# Side-chain substitutions in a minibinder against a GreA/GreB domain protein

The target is the transcription elongation factor GreA/GreB C-terminal domain-containing protein from Rhodobacterales.

Target sequence: MPTVNPAPQKHAATPPVTRRARLAIAEDQLDALEALATGFARRNPALSDLLLSTLTRARIVPPQRMPADVIQLGRPLRYRDTTDGSEKTVTLVLPEQADIALGRVSVMTPIGVALLGMPAGARAKWTTRSGEKRQLEVLEVLVADPATEP

Starting binder sequence: MYIELEIIVNGKVYEAHANYDEDTKRFRAYTEDEDGSGYLYLKKENGKWKPRGLSESLKDKLDRYIAIVEKYADKLDEEALKEIIKEFIEVLQ

Co-folded model of the target and the binder:
């Protein structure tokens, strides 16, 4: 197994680049997301815990101050699965609104929780339902379609 | 009320976030260091702080965390949240 130890490839004077994606959740979506996590606690405790952790890790931002390039329910987004290079356009929605034909993906899925709150340009690791580890990159966050807003 | 801070305890750097929503009585705290992360999500119901969720690694510390939150419960402003986070991190030592 190759293990990559990234070392700076630049001259010694270049400062190290340290970045962490800052998650953000719109304040007006927080109640619905918490209720969703709580409601799944018996059926899928691991996913419930992952969502609660995400909500707790995130900055809580008033809706009018949410950056336009951050994933939230109702905003279409495009991401790349770095495992196979595929790109997909989806919109995260509540489970009852899910519709694969319209690209509406339940936030209460491993991929949905992994994407929630991420800004464009951010990368994340996630684990599929079968236990396979994958990585994704958020390519862009698009203008919300009023018909998909929660 | 939301805060975020970077704090050093016993030479180790932690990044932390905390939030208290007075309208819903929800308290959330998240800490992260080079080795991992932990979260605690509490709601005040009938005058008592109850857990909604927490990292498995924090379960044996829950009573201490609730006691810390209760110590500042009269006024959960930014300064109180900062002190709570500092005390949470000290419990991890």

All structures and binding outcomes here are computed predictions, not measurements.

## Strands 2, 3 and 5

The first design adds H17E+R28F to the starting sequence and ranks far lower. In the template, meaning the best design so far, binder H17 on strand 2 hydrogen-bonds to the backbone of target R57, while binder R28 on strand 3 lies against target L30, T56 and I60. The variant cannot be placed on the target reliably, so its contacts are unknown, and neither substitution can be blamed alone. Both are dropped.

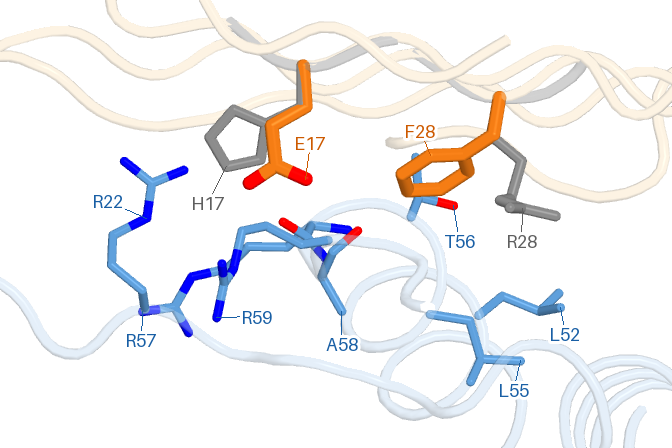
H17E+R28F is overlaid on the earlier pose, with old side chains gray, new ones orange and target residues, including T56, R57 and A58, blue. The close-ups each come from a single predicted structure, whose polar contacts are dashed; a bond that most other predictions lack is treated as absent in the text.

L54I, on strand 5, is predicted to be helpful and enters the template. Leucine and isoleucine both only graze target D49, so the contacts do not explain the gain. One possibility is that β-branched isoleucine suits the strand better.

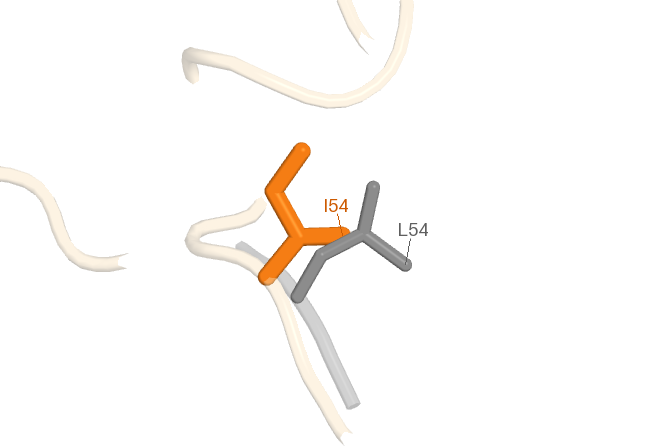
L54I is shown with no target residue near enough to draw.

With R26K on strand 3, the modelled interaction gets weaker. Arginine forms salt bridges with target D31 and E34 and packs against both. Lysine keeps the bridges but packs only against E34. Elsewhere, binder R28 gains a bridge to target E34 and binder E4 loses one to target R59. Arginine's broad guanidinium group may span the two acids better than a single amine, and R26 stays.

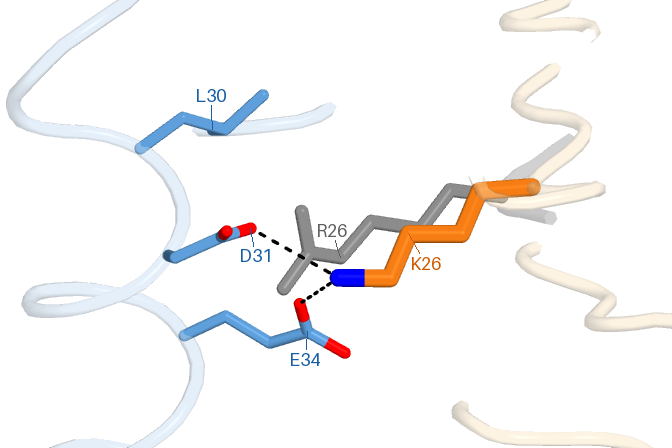
R26K is shown with target L30, D31 and E34.

N19Q+R52V ranks far higher and becomes the template. On strand 2, binder N19 has no stable partner, whereas the longer glutamine hydrogen-bonds to the backbone of target A58. On strand 5, valine replaces a salt bridge to target E34 with packing against it.

The binder also shifts: its R28 gains a hydrogen bond to the target's A58 backbone and its K43 bridges to target E34, while a few other contacts lapse. Added backbone bonding may contribute, but the two substitutions share the credit.

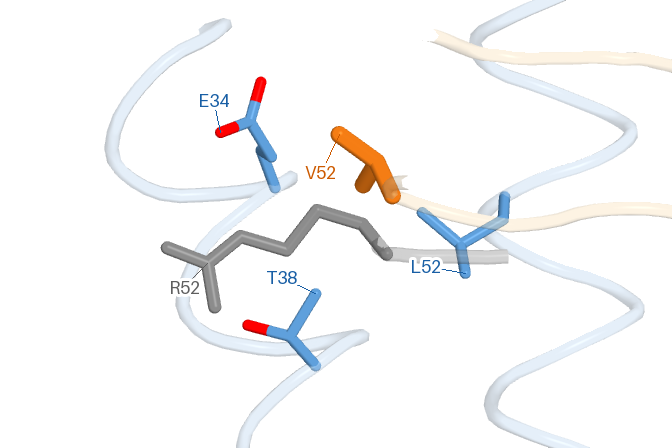
R52V is shown with target E34, T38 and L52.

## Strand 4 and the sheet's outer positions

Y39S makes the modelled interaction much weaker. The strand 4 tyrosine hydrogen-bonds to target D49 and lies across D49, L52, S53 and T56 on a target helix. Serine reaches only T56, and binder R28 loses its bond to the target's A58 backbone. A large ring with a polar tip seems to cover these helical turns as a short side chain cannot, so Y39 is retained.

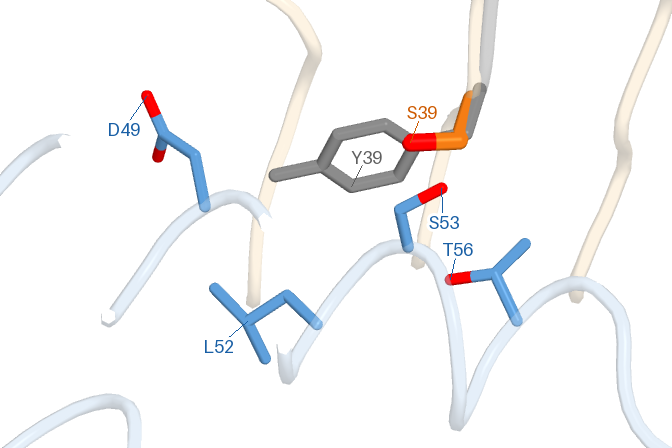
Y39S is shown with target D49, L52, S53 and T56.

V13M+E15P, both on strand 2, is predicted to be harmless. Binder V13 brushes target V17 and binder E15 rests on target R19, while neither replacement holds a contact. Those contacts appear dispensable, and even proline, usually awkward in a strand, is tolerated. Like any design that only matches the template, this one is not carried forward.

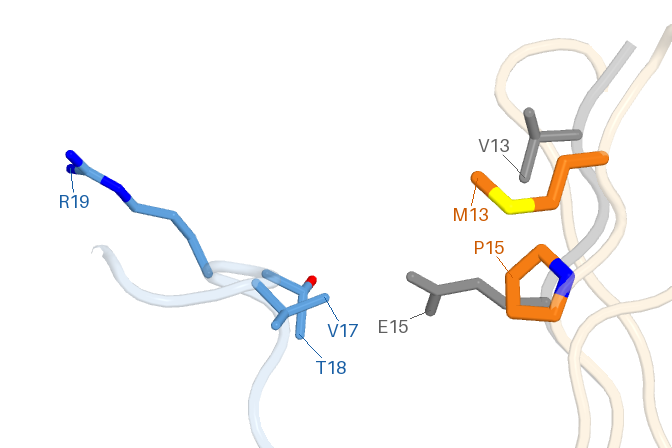
V13M+E15P is shown with target V17, T18 and R19.

E15Q+E34K leaves the ranking about where it was. Glutamine at binder position 15 reduces the packing on target R19 to a glancing touch. The binder's own residue 34 sits in a loop and has no lasting target contact with either charge, which probably explains why the reversal is tolerated.

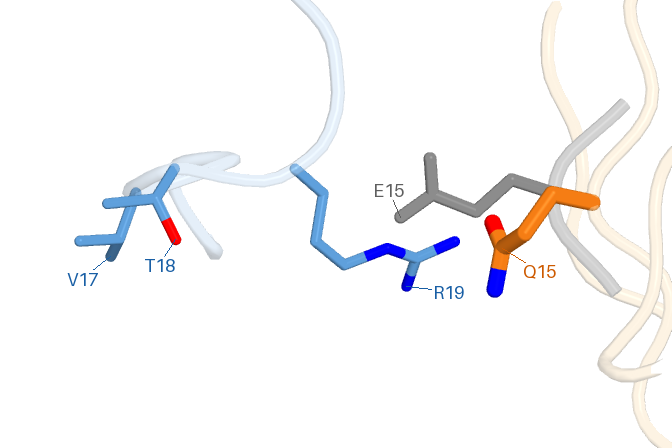
E15Q is shown with target V17, T18 and R19.

Q19G+Y41R ranks lower and is set aside. Glycine removes the binder's Q19 hydrogen bond to the target's A58 backbone. On strand 4, binder Y41 hydrogen-bonds to target E34 and packs against E34 and L52; arginine instead forms a salt bridge with E34, touches L52 and T56, and hydrogen-bonds to T56.

Those contacts look attractive, but the pose moves. Binder R26 leaves target L30, and binder R28 loses its hold on target L55 and T56. These losses may outweigh the local gains, though either substitution could be responsible.

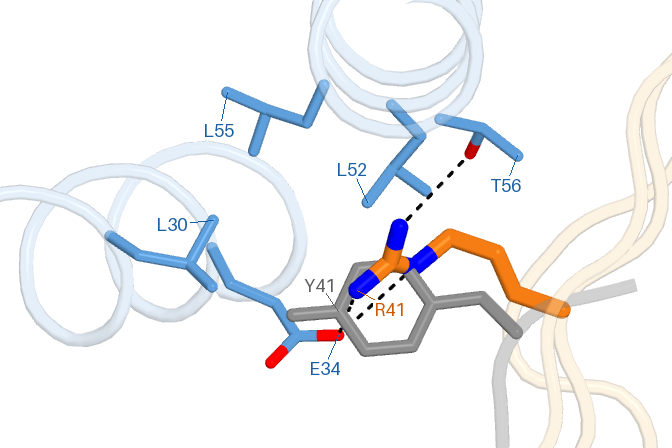
Y41R is shown with target L30, E34, L52, L55 and T56.

With E4K+K82N, the modelled interaction is essentially unchanged. Lysine on strand 1 gives up binder E4's salt bridges to target R19 and R22, while position 82 on helix 2 has no regular partner before or after. The binder repositions and its Q19 picks up a hydrogen bond to target R22, which may partly compensate.

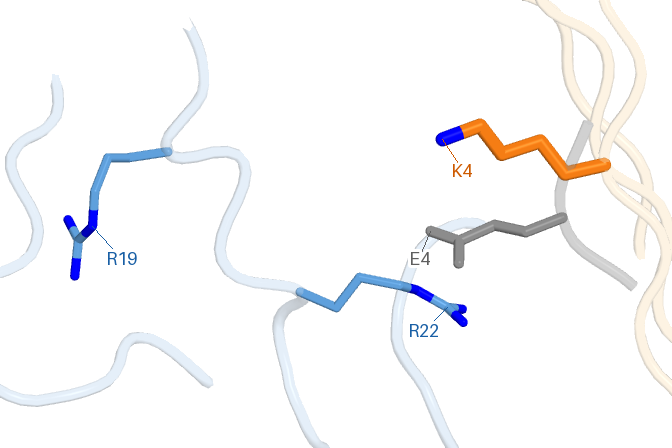
E4K is shown with target R19 and R22.

## Strand 3 and the periphery

R28Y is predicted to be very harmful. Binder R28 hydrogen-bonds to the backbone of target L55 and A58 and packs against target T56 and I60. Tyrosine preserves the packing but makes neither bond, and new contacts from binder Q19 and Y41 do not rescue it. Arginine's ability to donate to several backbone carbonyls is the likely difference. This also fits the earlier design containing R28F, and the template keeps R28.

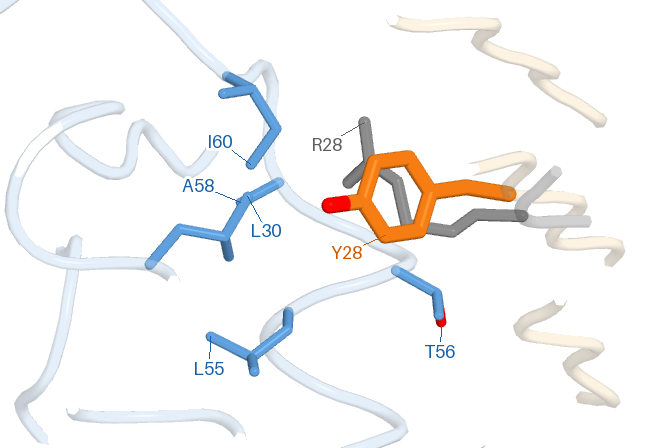
R28Y is shown with target L30, L55, T56, A58 and I60.

E6S+V13F ranks level with the template. Binder position 6, on strand 1, has no consistent contact as either residue, and phenylalanine loses valine's faint touch on target V17. Binder E15 gains a salt bridge to target R19 and binder Q19 a bond to the target's I60 backbone, without evident benefit.

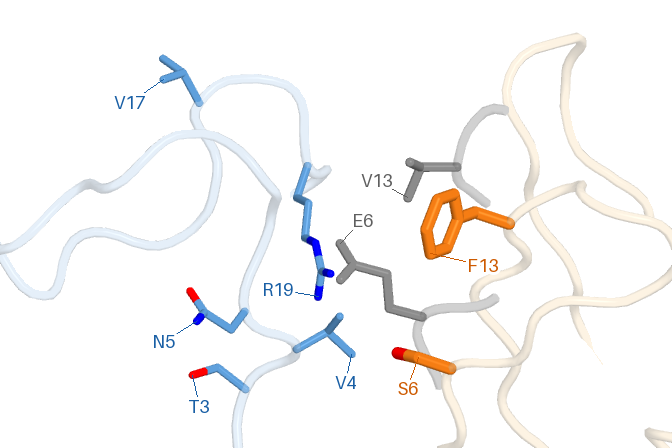
E6S+V13F is shown with target T3, V4, N5, V17 and R19.

K82I is predicted to be harmless. Neither the charged nor the hydrophobic side chain engages the target steadily from helix 2, consistent with the earlier asparagine there.

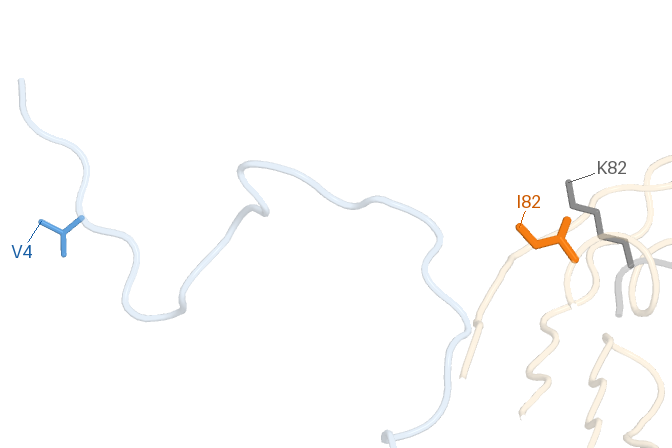
K82I is shown with target V4.

For Y2Q+E15N, the modelled interaction gets weaker, and the template stands. Binder Y2, on strand 1, lightly touches target R22, and binder E15 lies against target R19; both contacts disappear. Earlier designs tolerate proline and glutamine at position 15, which casts suspicion on Y2Q. However, no design isolates it, and asparagine's poor fit to strands could also matter.

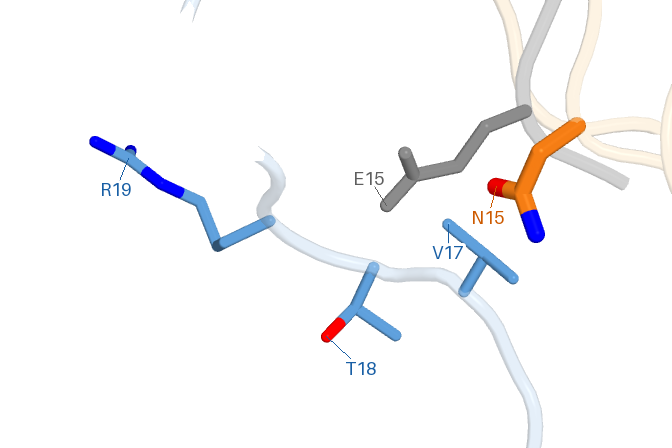
E15N is shown with target V17, T18 and R19.

## Positions facing the target helices

K43H, on strand 4, makes no real difference to the ranking. Lysine packs against target E34 and forms a salt bridge with it, while histidine does neither. Binder R26 and Y41 already engage that acid, so the lysine may be redundant.

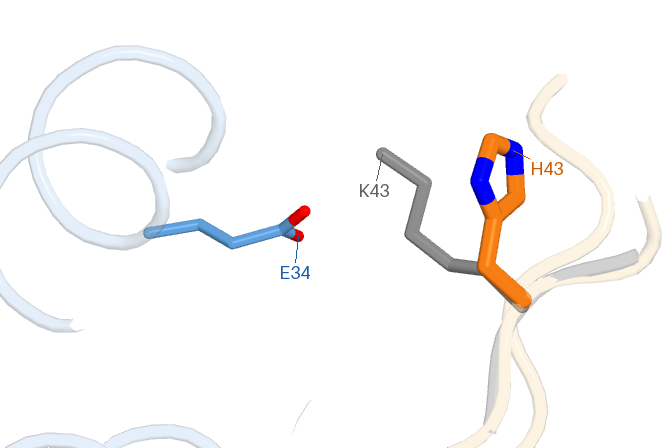
K43H is shown with target E34.

L40G, also on strand 4, is predicted to be harmless. Both residues only skim target T56. Binder Y41 loses its hydrogen bond to target E34, while binder E6 and E15 gain bridges to target R19, perhaps offsetting it. This result does not establish whether the fold would be as stable with glycine.

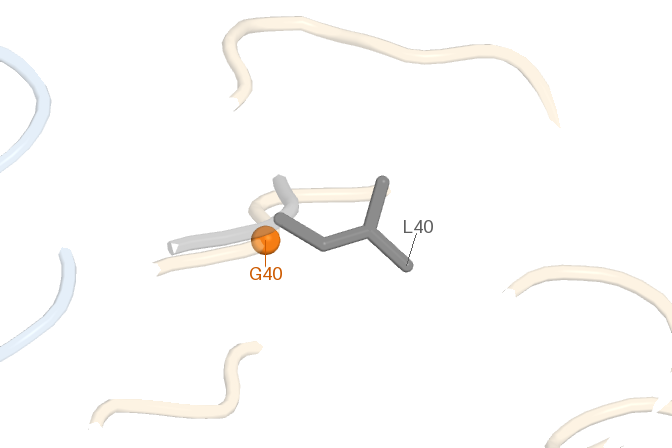
L40G is shown with no target residue within drawing range.

H17E+V52I ranks higher and becomes the template. Binder H17 packs against target R57 and bonds to its backbone, whereas glutamate pairs with its charged side chain. Isoleucine, like valine, rests on target E34. The pose shifts, bringing binder Y2 and Q19 onto target R22 and breaking the bridge from binder E32 to target R20.

Either charge pairing or the larger hydrophobic side chain could supply the gain. Since E17 is accommodated here, R28F looks the likelier cause of the first design's fall, although the templates differ.

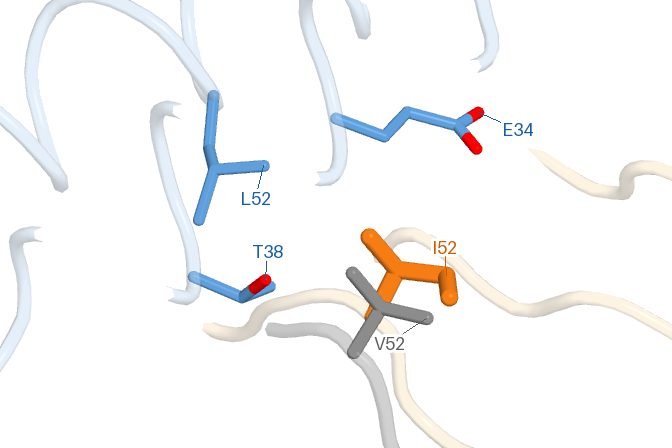
V52I is shown with target E34, T38 and L52.

Y30I+I52V leaves the modelled interaction about as strong as before. On strand 3, binder Y30 lies against target R57, and isoleucine touches both T56 and R57. Valine still packs against target E34, and in the shifted pose binder K43 bridges to that acid. The result hints that E17 matters more than I52, but Y30I could be masking a loss.

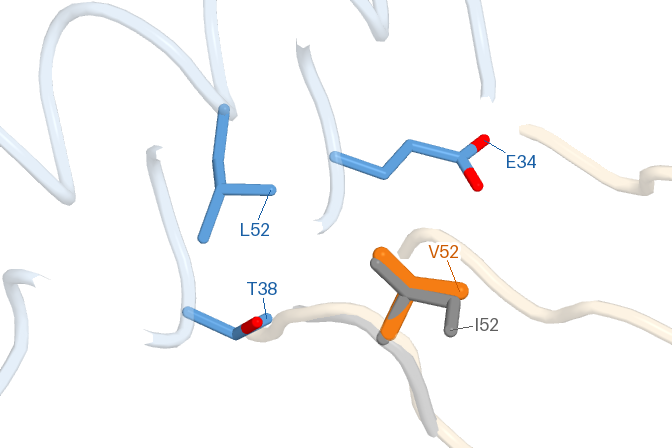
I52V is shown with target E34, T38 and L52.

Y30W ranks alongside the template, which keeps its tyrosine. The larger ring rests on the same target residue, R57, suggesting that extra surface adds little here.

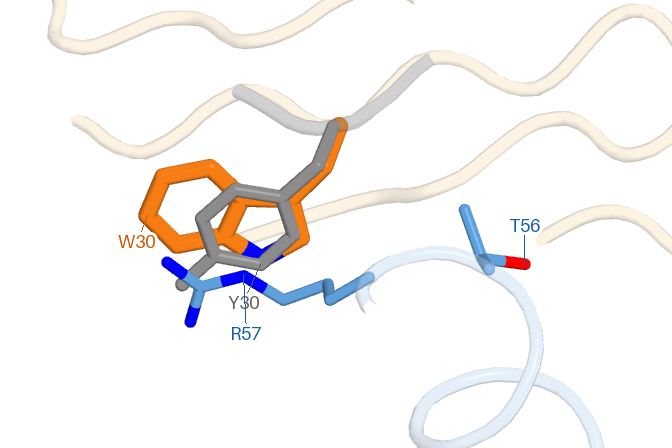
Y30W is shown with target T56 and R57.

## The whole interface

The best design carries H17E+N19Q+R52I+L54I relative to the start. It ranks far higher than the start, and its interface is predicted with confidence.

Final binder sequence: MYIELEIIVNGKVYEAEAQYDEDTKRFRAYTEDEDGSGYLYLKKENGKWKPIGISESLKDKLDRYIAIVEKYADKLDEEALKEIIKEFIEVLQ

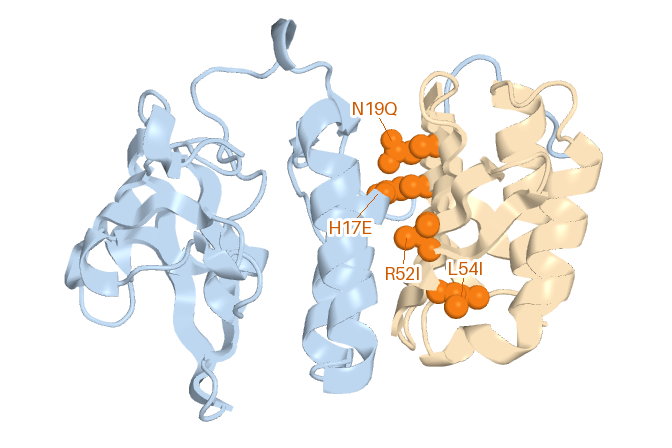
The final complex shows the target in pale blue and the binder in pale orange, with side chains that differ from the start as orange spheres.

The predictions favor a binder sheet built around three residues. Arginine at 28 bonds to the target's L55 and A58 backbone, tyrosine at 39 covers the target helix from D49 to T56, and arginine at 26 pairs with target D31 and E34.

With less certainty, because they come from paired substitutions, the predictions also favor glutamate at 17 facing target R57, glutamine at 19 reaching the target backbone, and tyrosine at 41 with valine or isoleucine at 52 against target E34. Isoleucine is preferred over leucine at binder position 54, while position 30 accepts several bulky side chains.

The changes to avoid in the binder, according to the predictions, are an aromatic ring at 28, serine at 39, lysine at 26, and the pairs Q19G+Y41R and Y2Q+E15N. Salt bridges from binder positions 4 and 43 appear optional.